Refining an antibody Fv against peroxisome biogenesis protein 5

The starting design is an antibody Fv whose loops sit against a largely helical surface of peroxisome biogenesis protein 5 from Chlamydomonadales. All structures and outcomes here are computed, and none has been checked by experiment.

Target sequence, possibly a single domain: MRAWTNLGISYANLGEYDRSAAFYVRALGLNAAAEHVWGYLRTSLACSGRLELMGAVESKDLAALQTALPLE

Starting design: VH: QVQLVQSGAEVKKPGASVKVSCKASGYTGTDVLIHWVRQAPGQGLEWMGETPMGDGYITYNEKFKGKATMTRDTSTSTAYMELSSLRSEDTAVYYCTIEDFGKMALPYWGQGTLVTVSS VL: DIVMTQTPLSLSVTPGQPASISCRSSQSLVIEDDIIFLEWYLQKPGQSPKLLIYKGSIRESGVPDRFSGSGSGTGFTLKISRVEAEDVGVYYCFQGMDDPLTFGGGTKLEIK

The predicted pose of the binder on its target:
Amino acid sequence: MRAWTNLGISYANLGEYDRSAAFYVRALGLNAAAEHVWGYLRTSLACSGRLELMGAVESKDLAALQTALPLE
Amino acid sequence: QVQLVQSGAEVKKPGASVKVSCKASGYTGTDVLIHWVRQAPGQGLEWMGETPMGDGYITYNEKFKGKATMTRDTSTSTAYMELSSLRSEDTAVYYCTIEDFGKMALPYWGQGTLVTVSS
Amino acid sequence: DIVMTQTPLSLSVTPGQPASISCRSSQSLVIEDDIIFLEWYLQKPGQSPKLLIYKGSIRESGVPDRFSGSGSGTGFTLKISRVEAEDVGVYYCFQGMDDPLTFGGGTKLEIK
Repeated sequence: MRAWTNLGISYANLGEYDRSAAFYVRALGLNAAAEHVWGYLRTSLACSGRLELMGAVESKDLAALQTALPLE
Repeated sequence: QVQLVQSGAEVKKPGASVKVSCKASGYTGTDVLIHWVRQAPGQGLEWMGETPMGDGYITYNEKFKGKATMTRDTSTSTAYMELSSLRSEDTAVYYCTIEDFGKMALPYWGQGTLVTVSS
Repeated sequence: DIVMTQTPLSLSVTPGQPASISCRSSQSLVIEDDIIFLEWYLQKPGQSPKLLIYKGSIRESGVPDRFSGSGSGTGFTLKISRVEAEDVGVYYCFQGMDDPLTFGGGTKLEIK
């Protein structure tokens, strides 16, 4: 959980917001109750312009987010 | 540029409590994570927990749950660690340090706060 | 908990000679085959710890190039190509991958 969240923050600070979001989704896959990580994810998706995914963030649809934001 | 200034040394009797402060300055952004690390006399370094200065959970090393209480005041950029029910084995230097997320490492350390517990 | 085991516990080195410090973790510290959650710190006598190496091999700003870090998976090494008097202190490896975050037991470097 910690490593994935920190990777998300690290890549957000580099301006690589799509990869940042993918790491946050991986972290939430381990603990979907981590409310602050949902907030980080929202911010990175907004910065990347992936506004079509905001509905999934607000409904906490992890499966949809995992499909849309694969690592690689 | 990034600086961490900790509160001064404390001498306490067993059963008392102590609150150590760590004021951070010179950093940018809201995603600042402060860690607490202890070092008993002549011993190694031991991670105690972490406090986000923005949104996020305070995380404790399980060993220190119930002993340590970590808090923060975001308006003054200050983290606090309170140690309760002090015993002689709590005698140590307590460091705060800021994580640099780009490095995923701890490049900035406070000067340390010696807490001495003696009867 | 990820256990970090350092060897040797202490090291006495003639100035100008090389030194090598080993760190082994009980679990892999690598994510995505290339992201390494291993750091090295030096605590000089009477001082706070200072970051030397992060991500297994990257030197922190201001760290001399005689310091190098290597390794992956569960085995890591810090090397000092030519030890100087200012290198005296205790060296710690540290994993930032999983809670609780853990330091190695430390390696004391002395000049003989």

Residues are numbered sequentially along each chain, not by an antibody scheme. Heavy-chain Glu50 and Glu99 form salt bridges with target Arg2, and the latter also hydrogen-bonds to target Asn6. Heavy-chain Phe101 and Met104 cover target Asn6, Leu7 and Ile9, while heavy-chain Tyr57 lies against target His36. The first light-chain loop, CDR-L1, rests on target Ala3, Trp4 and Leu7. Each mutant is built on and compared with the incumbent, the best design so far.

The first mutant changes light-chain isoleucine 31 to glutamine and glycine 96 to arginine, and it underperforms in silico. The isoleucine lay against target Trp4 and the glycine grazed target Arg2, but the mutant cannot be placed reliably. Lost hydrophobic contact or repulsion between arginines could be responsible. The starting design stays.

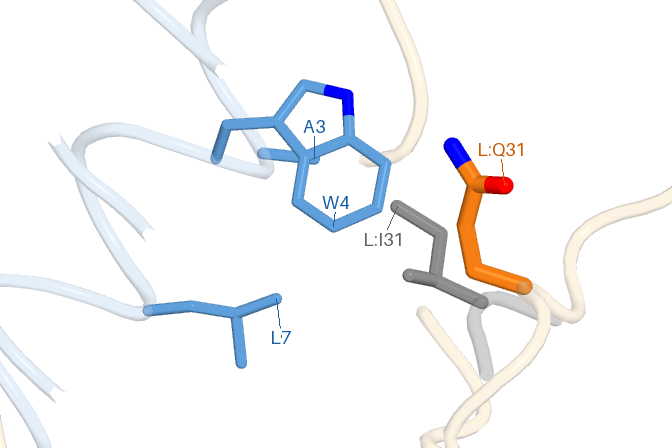
Light-chain isoleucine 31 to glutamine is overlaid on the earlier pose, with the old side chain gray, the new one orange and target Ala3, Trp4 and Leu7 blue. Each close-up shows one of several predicted models, with close polar atoms joined by dashes; a bond that most other predictions lack is treated as absent in the text.

Changing light-chain methionine 97 to tyrosine and leucine 101 to proline gives a predicted gain. The tyrosine keeps a backbone hydrogen bond with target Ala3 and adds packing there, while the proline, like the leucine, touches target Arg2. Light-chain Asp99 gains a salt bridge to that arginine as heavy-chain Glu99 loses its bonds to target Arg2 and Asn6. Heavy-chain Met104 replaces Phe101 against that asparagine. The added packing or the rearrangement may help, and both changes carry forward.

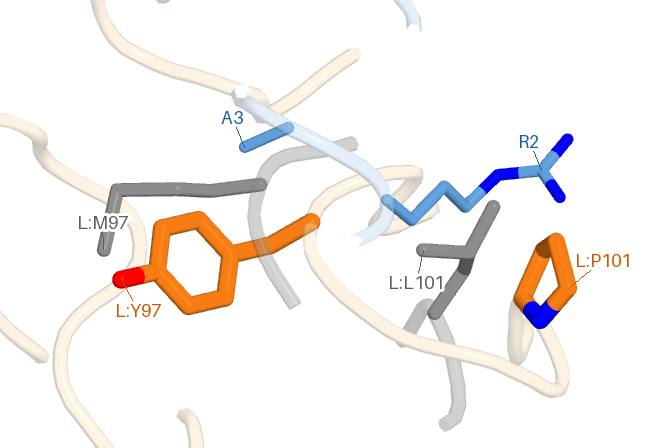
Light-chain methionine 97 to tyrosine and leucine 101 to proline appear beside target Arg2 and Ala3.

Light-chain isoleucine 31 to leucine, with glycine 96 to alanine, comes out about level in the prediction. Leucine covers target Ala3, Trp4 and Leu7 as the incumbent's isoleucine does, and alanine stays at the fringe of the interface, although light-chain Phe37 loses contact with target Leu7. These conservative changes seem tolerated but are not kept.

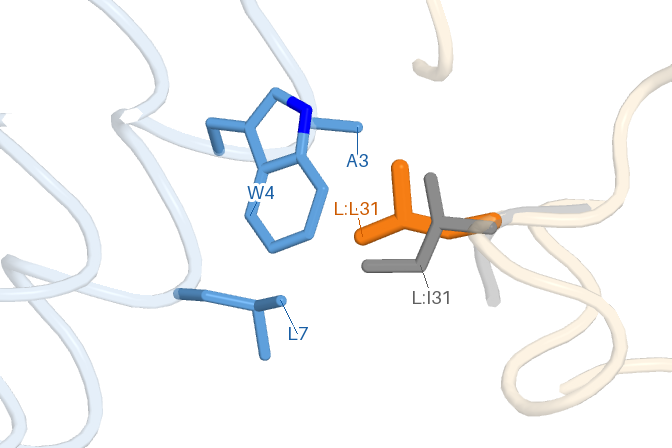
Light-chain isoleucine 31 to leucine is shown with target Ala3, Trp4 and Leu7.

Light-chain isoleucine 31 to asparagine plus tyrosine 97 to serine produces a large predicted loss. The original side chains together covered target Ala3, Trp4 and Leu7, and no dependable arrangement emerges without them. Small polar replacements probably suit this hydrophobic patch poorly, though their effects cannot be separated.

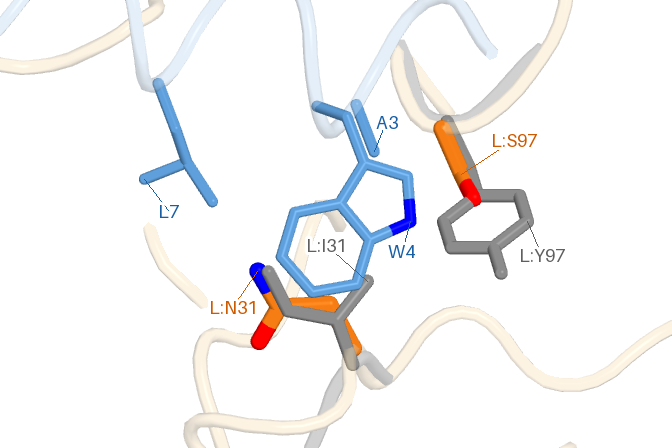
Light-chain isoleucine 31 to asparagine and tyrosine 97 to serine are overlaid on the earlier pose near target Ala3, Trp4 and Leu7.

Changing light-chain phenylalanine 37 to valine makes little difference in silico. The ring lay against target Ala3 and Leu7, whereas valine only brushes Ala3. Heavy-chain Glu99 regains its bonds to target Arg2 and Asn6 while several other contacts lapse, so the shifts may cancel. The incumbent keeps its phenylalanine.

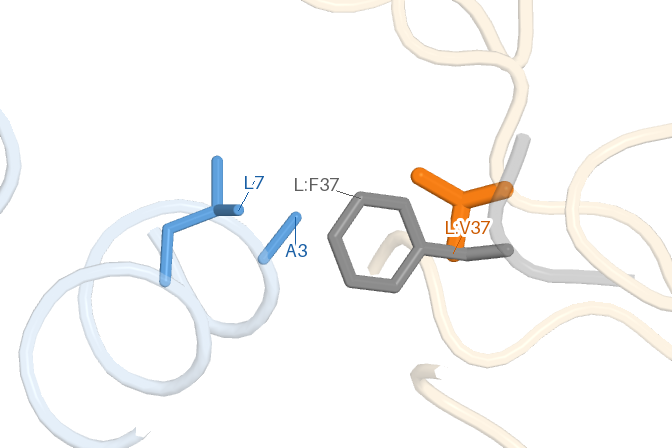
Light-chain phenylalanine 37 to valine appears with target Ala3 and Leu7.

Heavy-chain tyrosine 57 to phenylalanine is predicted to leave binding about unchanged. The ring still meets target His36 and now also touches target Glu35, suggesting that the hydroxyl contributes little. Tyrosine stays.

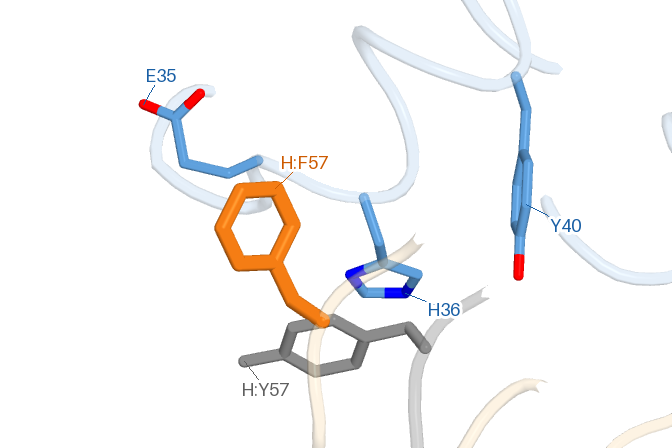
Heavy-chain tyrosine 57 to phenylalanine is shown beside target Glu35, His36 and Tyr40.

A mutant with light-chain isoleucine 31 to valine and tyrosine 97 to aspartate comes out behind in the prediction. Its placement is uncertain, so its contacts cannot be read. Valine offers less surface to target Trp4 and Leu7, and aspartate would put a charge where the ring met target Ala3. Either could be costly.

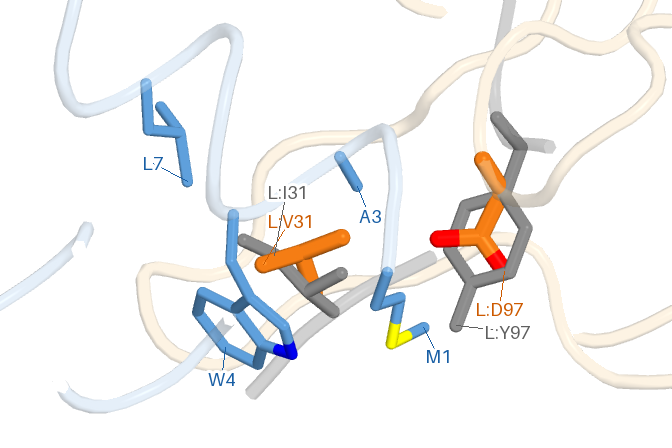
Light-chain isoleucine 31 to valine and tyrosine 97 to aspartate appear with target Met1, Ala3, Trp4 and Leu7.

Light-chain glutamate 32 to valine and isoleucine 35 to tryptophan together roughly tie with the incumbent in silico. Valine gives up the glutamate's salt bridge to target Arg26 and most of its contact with target Trp4. Tryptophan rests on target Leu7 as isoleucine did, and heavy-chain Phe101 regains target Asn6. A tie can hide opposing effects, and neither change is kept.

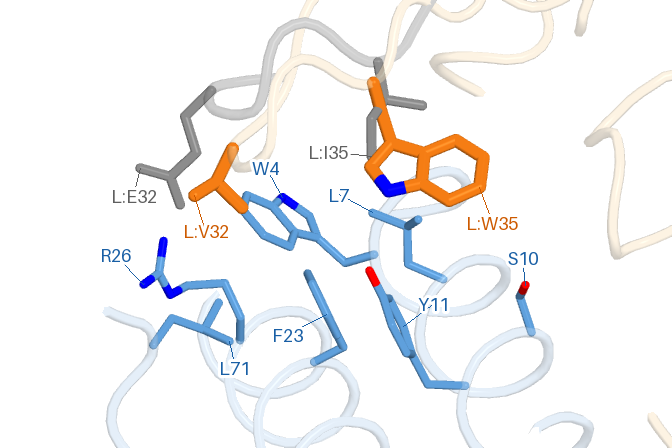
Light-chain glutamate 32 to valine and isoleucine 35 to tryptophan are shown among target residues including Trp4, Leu7 and Arg26.

Heavy-chain methionine 104 to leucine is predicted to strengthen binding. Both side chains contact target Asn6 and Leu7, but with leucine present, heavy-chain Phe101 also settles against Asn6. Leucine is branched and less flexible than methionine, which may help seat the CDR-H3 loop. This mutant becomes the incumbent.

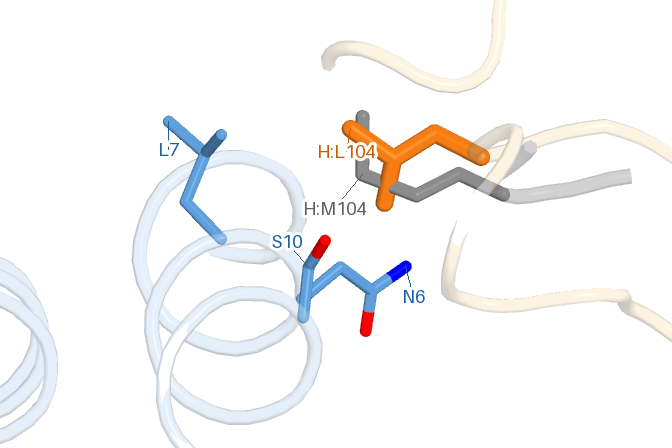
Heavy-chain methionine 104 to leucine appears beside target Asn6, Leu7 and Ser10.

With light-chain isoleucine 35 to tyrosine and glycine 96 to serine, the next mutant outperforms the incumbent in silico. Isoleucine reached only target Leu7, whereas tyrosine also meets target Tyr11 and Phe23 and hydrogen-bonds to Tyr11. Serine, like glycine, only skims target Arg2 and Ala3. The new aromatic contacts are the likelier explanation, though the pairing leaves that unproven. Both changes are kept.

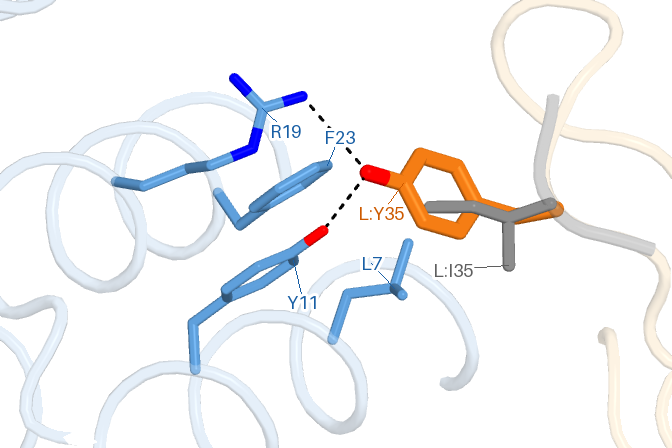
Light-chain isoleucine 35 to tyrosine is shown with target Leu7, Tyr11, Arg19 and Phe23.

Heavy-chain tyrosine 57 to serine, with leucine 104 to phenylalanine, falls far behind in the prediction. Serine loses the contact with target His36. Phenylalanine touches target Asn6, Leu7 and Ser10, where the incumbent's leucine now meets only Asn6, but heavy-chain Phe101 loses its hold on that asparagine. The missing ring, crowding within CDR-H3, or both may outweigh the new contacts.

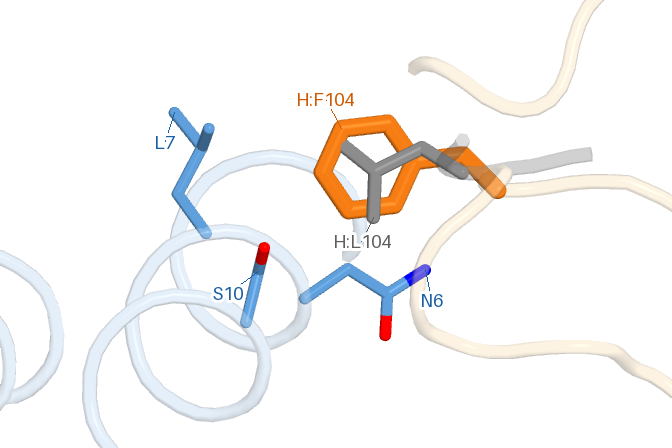
Heavy-chain leucine 104 to phenylalanine appears with target Asn6, Leu7 and Ser10.

Combining heavy-chain tyrosine 57 to threonine with light-chain tyrosine 35 to tryptophan brings a predicted loss. Tryptophan preserves the contacts with target Leu7, Tyr11 and Phe23, including the hydrogen bond, while threonine scarcely reaches target His36. This points tentatively to the heavy-chain change.

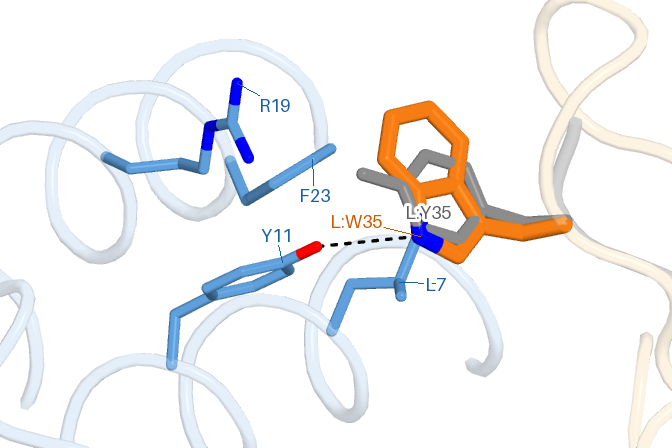
Light-chain tyrosine 35 to tryptophan is shown beside target Leu7, Tyr11, Arg19 and Phe23.

Heavy-chain glutamate 50 to isoleucine plus light-chain isoleucine 31 to asparagine is predicted to weaken binding greatly. The mutant has no trustworthy modelled position on the target. It removes both a charge partner for target Arg2 and hydrophobic cover for target Ala3, Trp4 and Leu7, and either could explain the result.

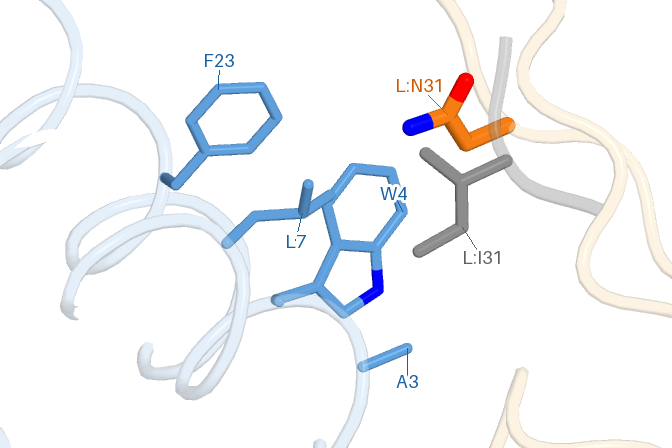
Light-chain isoleucine 31 to asparagine appears with target Ala3, Trp4, Leu7 and Phe23.

The mutant pairing heavy-chain tyrosine 57 to valine with light-chain isoleucine 31 to leucine underperforms in silico. Valine still touches target His36, and leucine keeps target Ala3 and Trp4 but loses Leu7. Because this leucine was tolerated earlier, the result hints that a small aliphatic side chain substitutes poorly for a ring against the histidine.

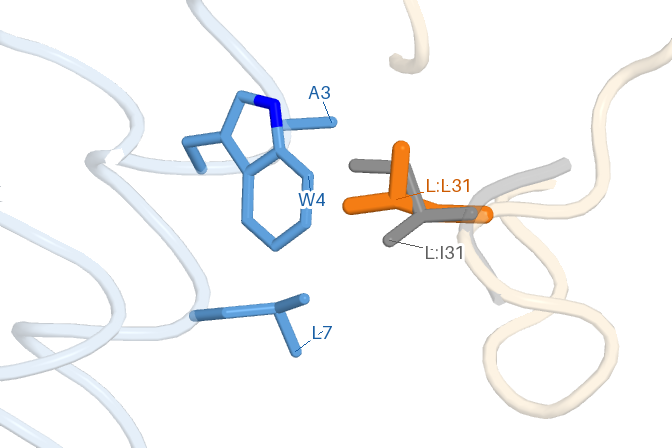
Light-chain isoleucine 31 to leucine is drawn beside target Ala3, Trp4 and Leu7.

Changing heavy-chain phenylalanine 101 to asparagine and glycine 102 to asparagine causes a large predicted loss. Position 101 keeps its backbone hydrogen bond to target Ser10 but no longer covers target Asn6 and Ile9. The asparagine at 102 only grazes target Ser10 and Leu14, probably too little to offset the missing ring.

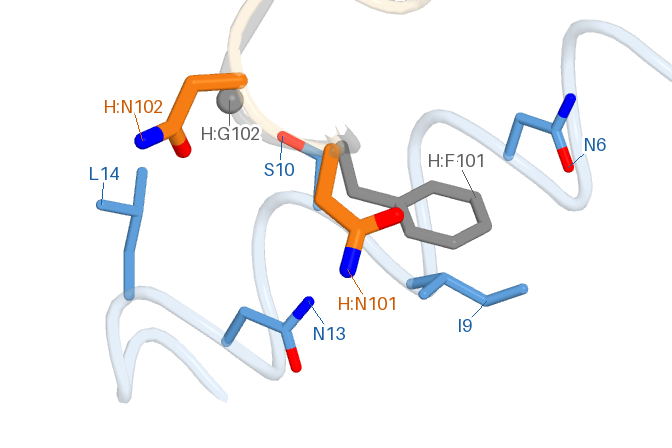
Heavy-chain phenylalanine 101 to asparagine and glycine 102 to asparagine appear with target Asn6, Ile9, Ser10, Asn13 and Leu14.

Heavy-chain glutamate 99 to tyrosine, with glycine 102 to leucine, comes out ahead in the prediction. The glutamate was by now only loosely engaged with target Arg2 and Asn6, whereas tyrosine lies against Asn6 and hydrogen-bonds to it. Leucine reaches target Leu14, which glycine left uncovered. Heavy-chain Trp47 also gains contact with target Arg2, and light-chain Glu32 with target Leu71. Either change may help by filling unused space, and both are kept.

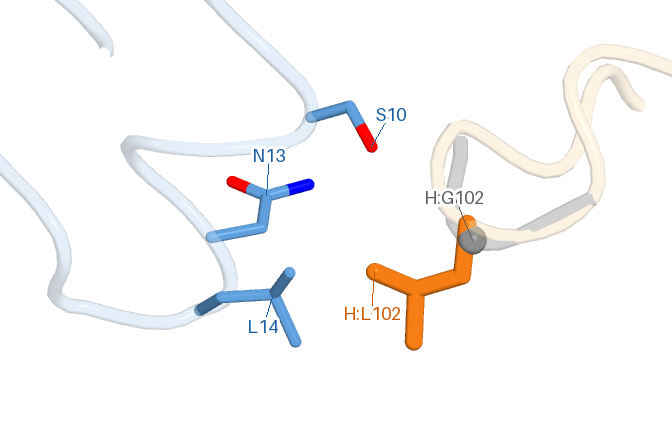
Heavy-chain glycine 102 to leucine is shown with target Ser10, Asn13 and Leu14.

This mutant is the best overall, far ahead of the start in the prediction and with a confidently modelled interface. It carries heavy-chain Tyr99, Leu102 and Leu104, and light-chain Tyr35, Ser96, Tyr97 and Pro101.

Final design: VH: QVQLVQSGAEVKKPGASVKVSCKASGYTGTDVLIHWVRQAPGQGLEWMGETPMGDGYITYNEKFKGKATMTRDTSTSTAYMELSSLRSEDTAVYYCTIYDFLKLALPYWGQGTLVTVSS VL: DIVMTQTPLSLSVTPGQPASISCRSSQSLVIEDDYIFLEWYLQKPGQSPKLLIYKGSIRESGVPDRFSGSGSGTGFTLKISRVEAEDVGVYYCFQSYDDPPTFGGGTKLEIK

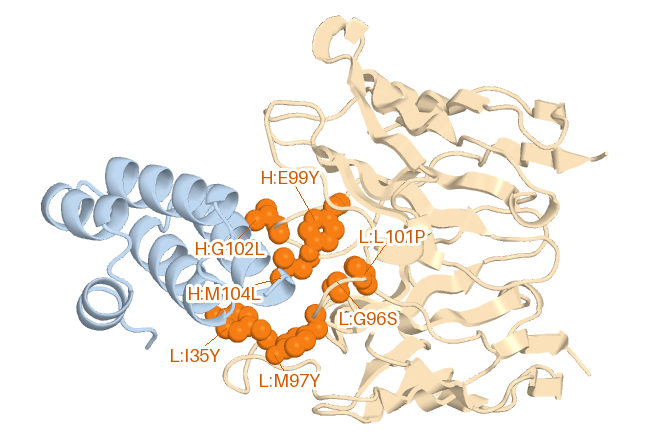
The final complex shows the target in pale blue and the binder in pale orange, with side chains that differ from the start as orange spheres.

The predictions favor hydrophobic cover along the target's first helix, flanked by acidic partners for target Arg2 at heavy-chain 50 and light-chain 99. Around target Ala3, Trp4 and Leu7, they favor an aliphatic residue such as isoleucine at light-chain 31 and a tyrosine at light-chain 97. Light-chain 35 suits an aromatic side chain that reaches target Phe23 and hydrogen-bonds to target Tyr11. On the heavy chain, they favor rings at 99 and 101 around target Asn6 and Ile9, leucines at 102 and 104, and tyrosine or phenylalanine at 57 against target His36.

The predicted losses argue against polar residues at light-chain 31, small polar ones at light-chain 97 or heavy-chain 101, and arginine at light-chain 96. They also caution against shrinking heavy-chain 57, enlarging heavy-chain 104 or removing the charge at heavy-chain 50. Most of these preferences are inferred from paired changes, and only leucine at heavy-chain 104 shows a predicted gain on its own.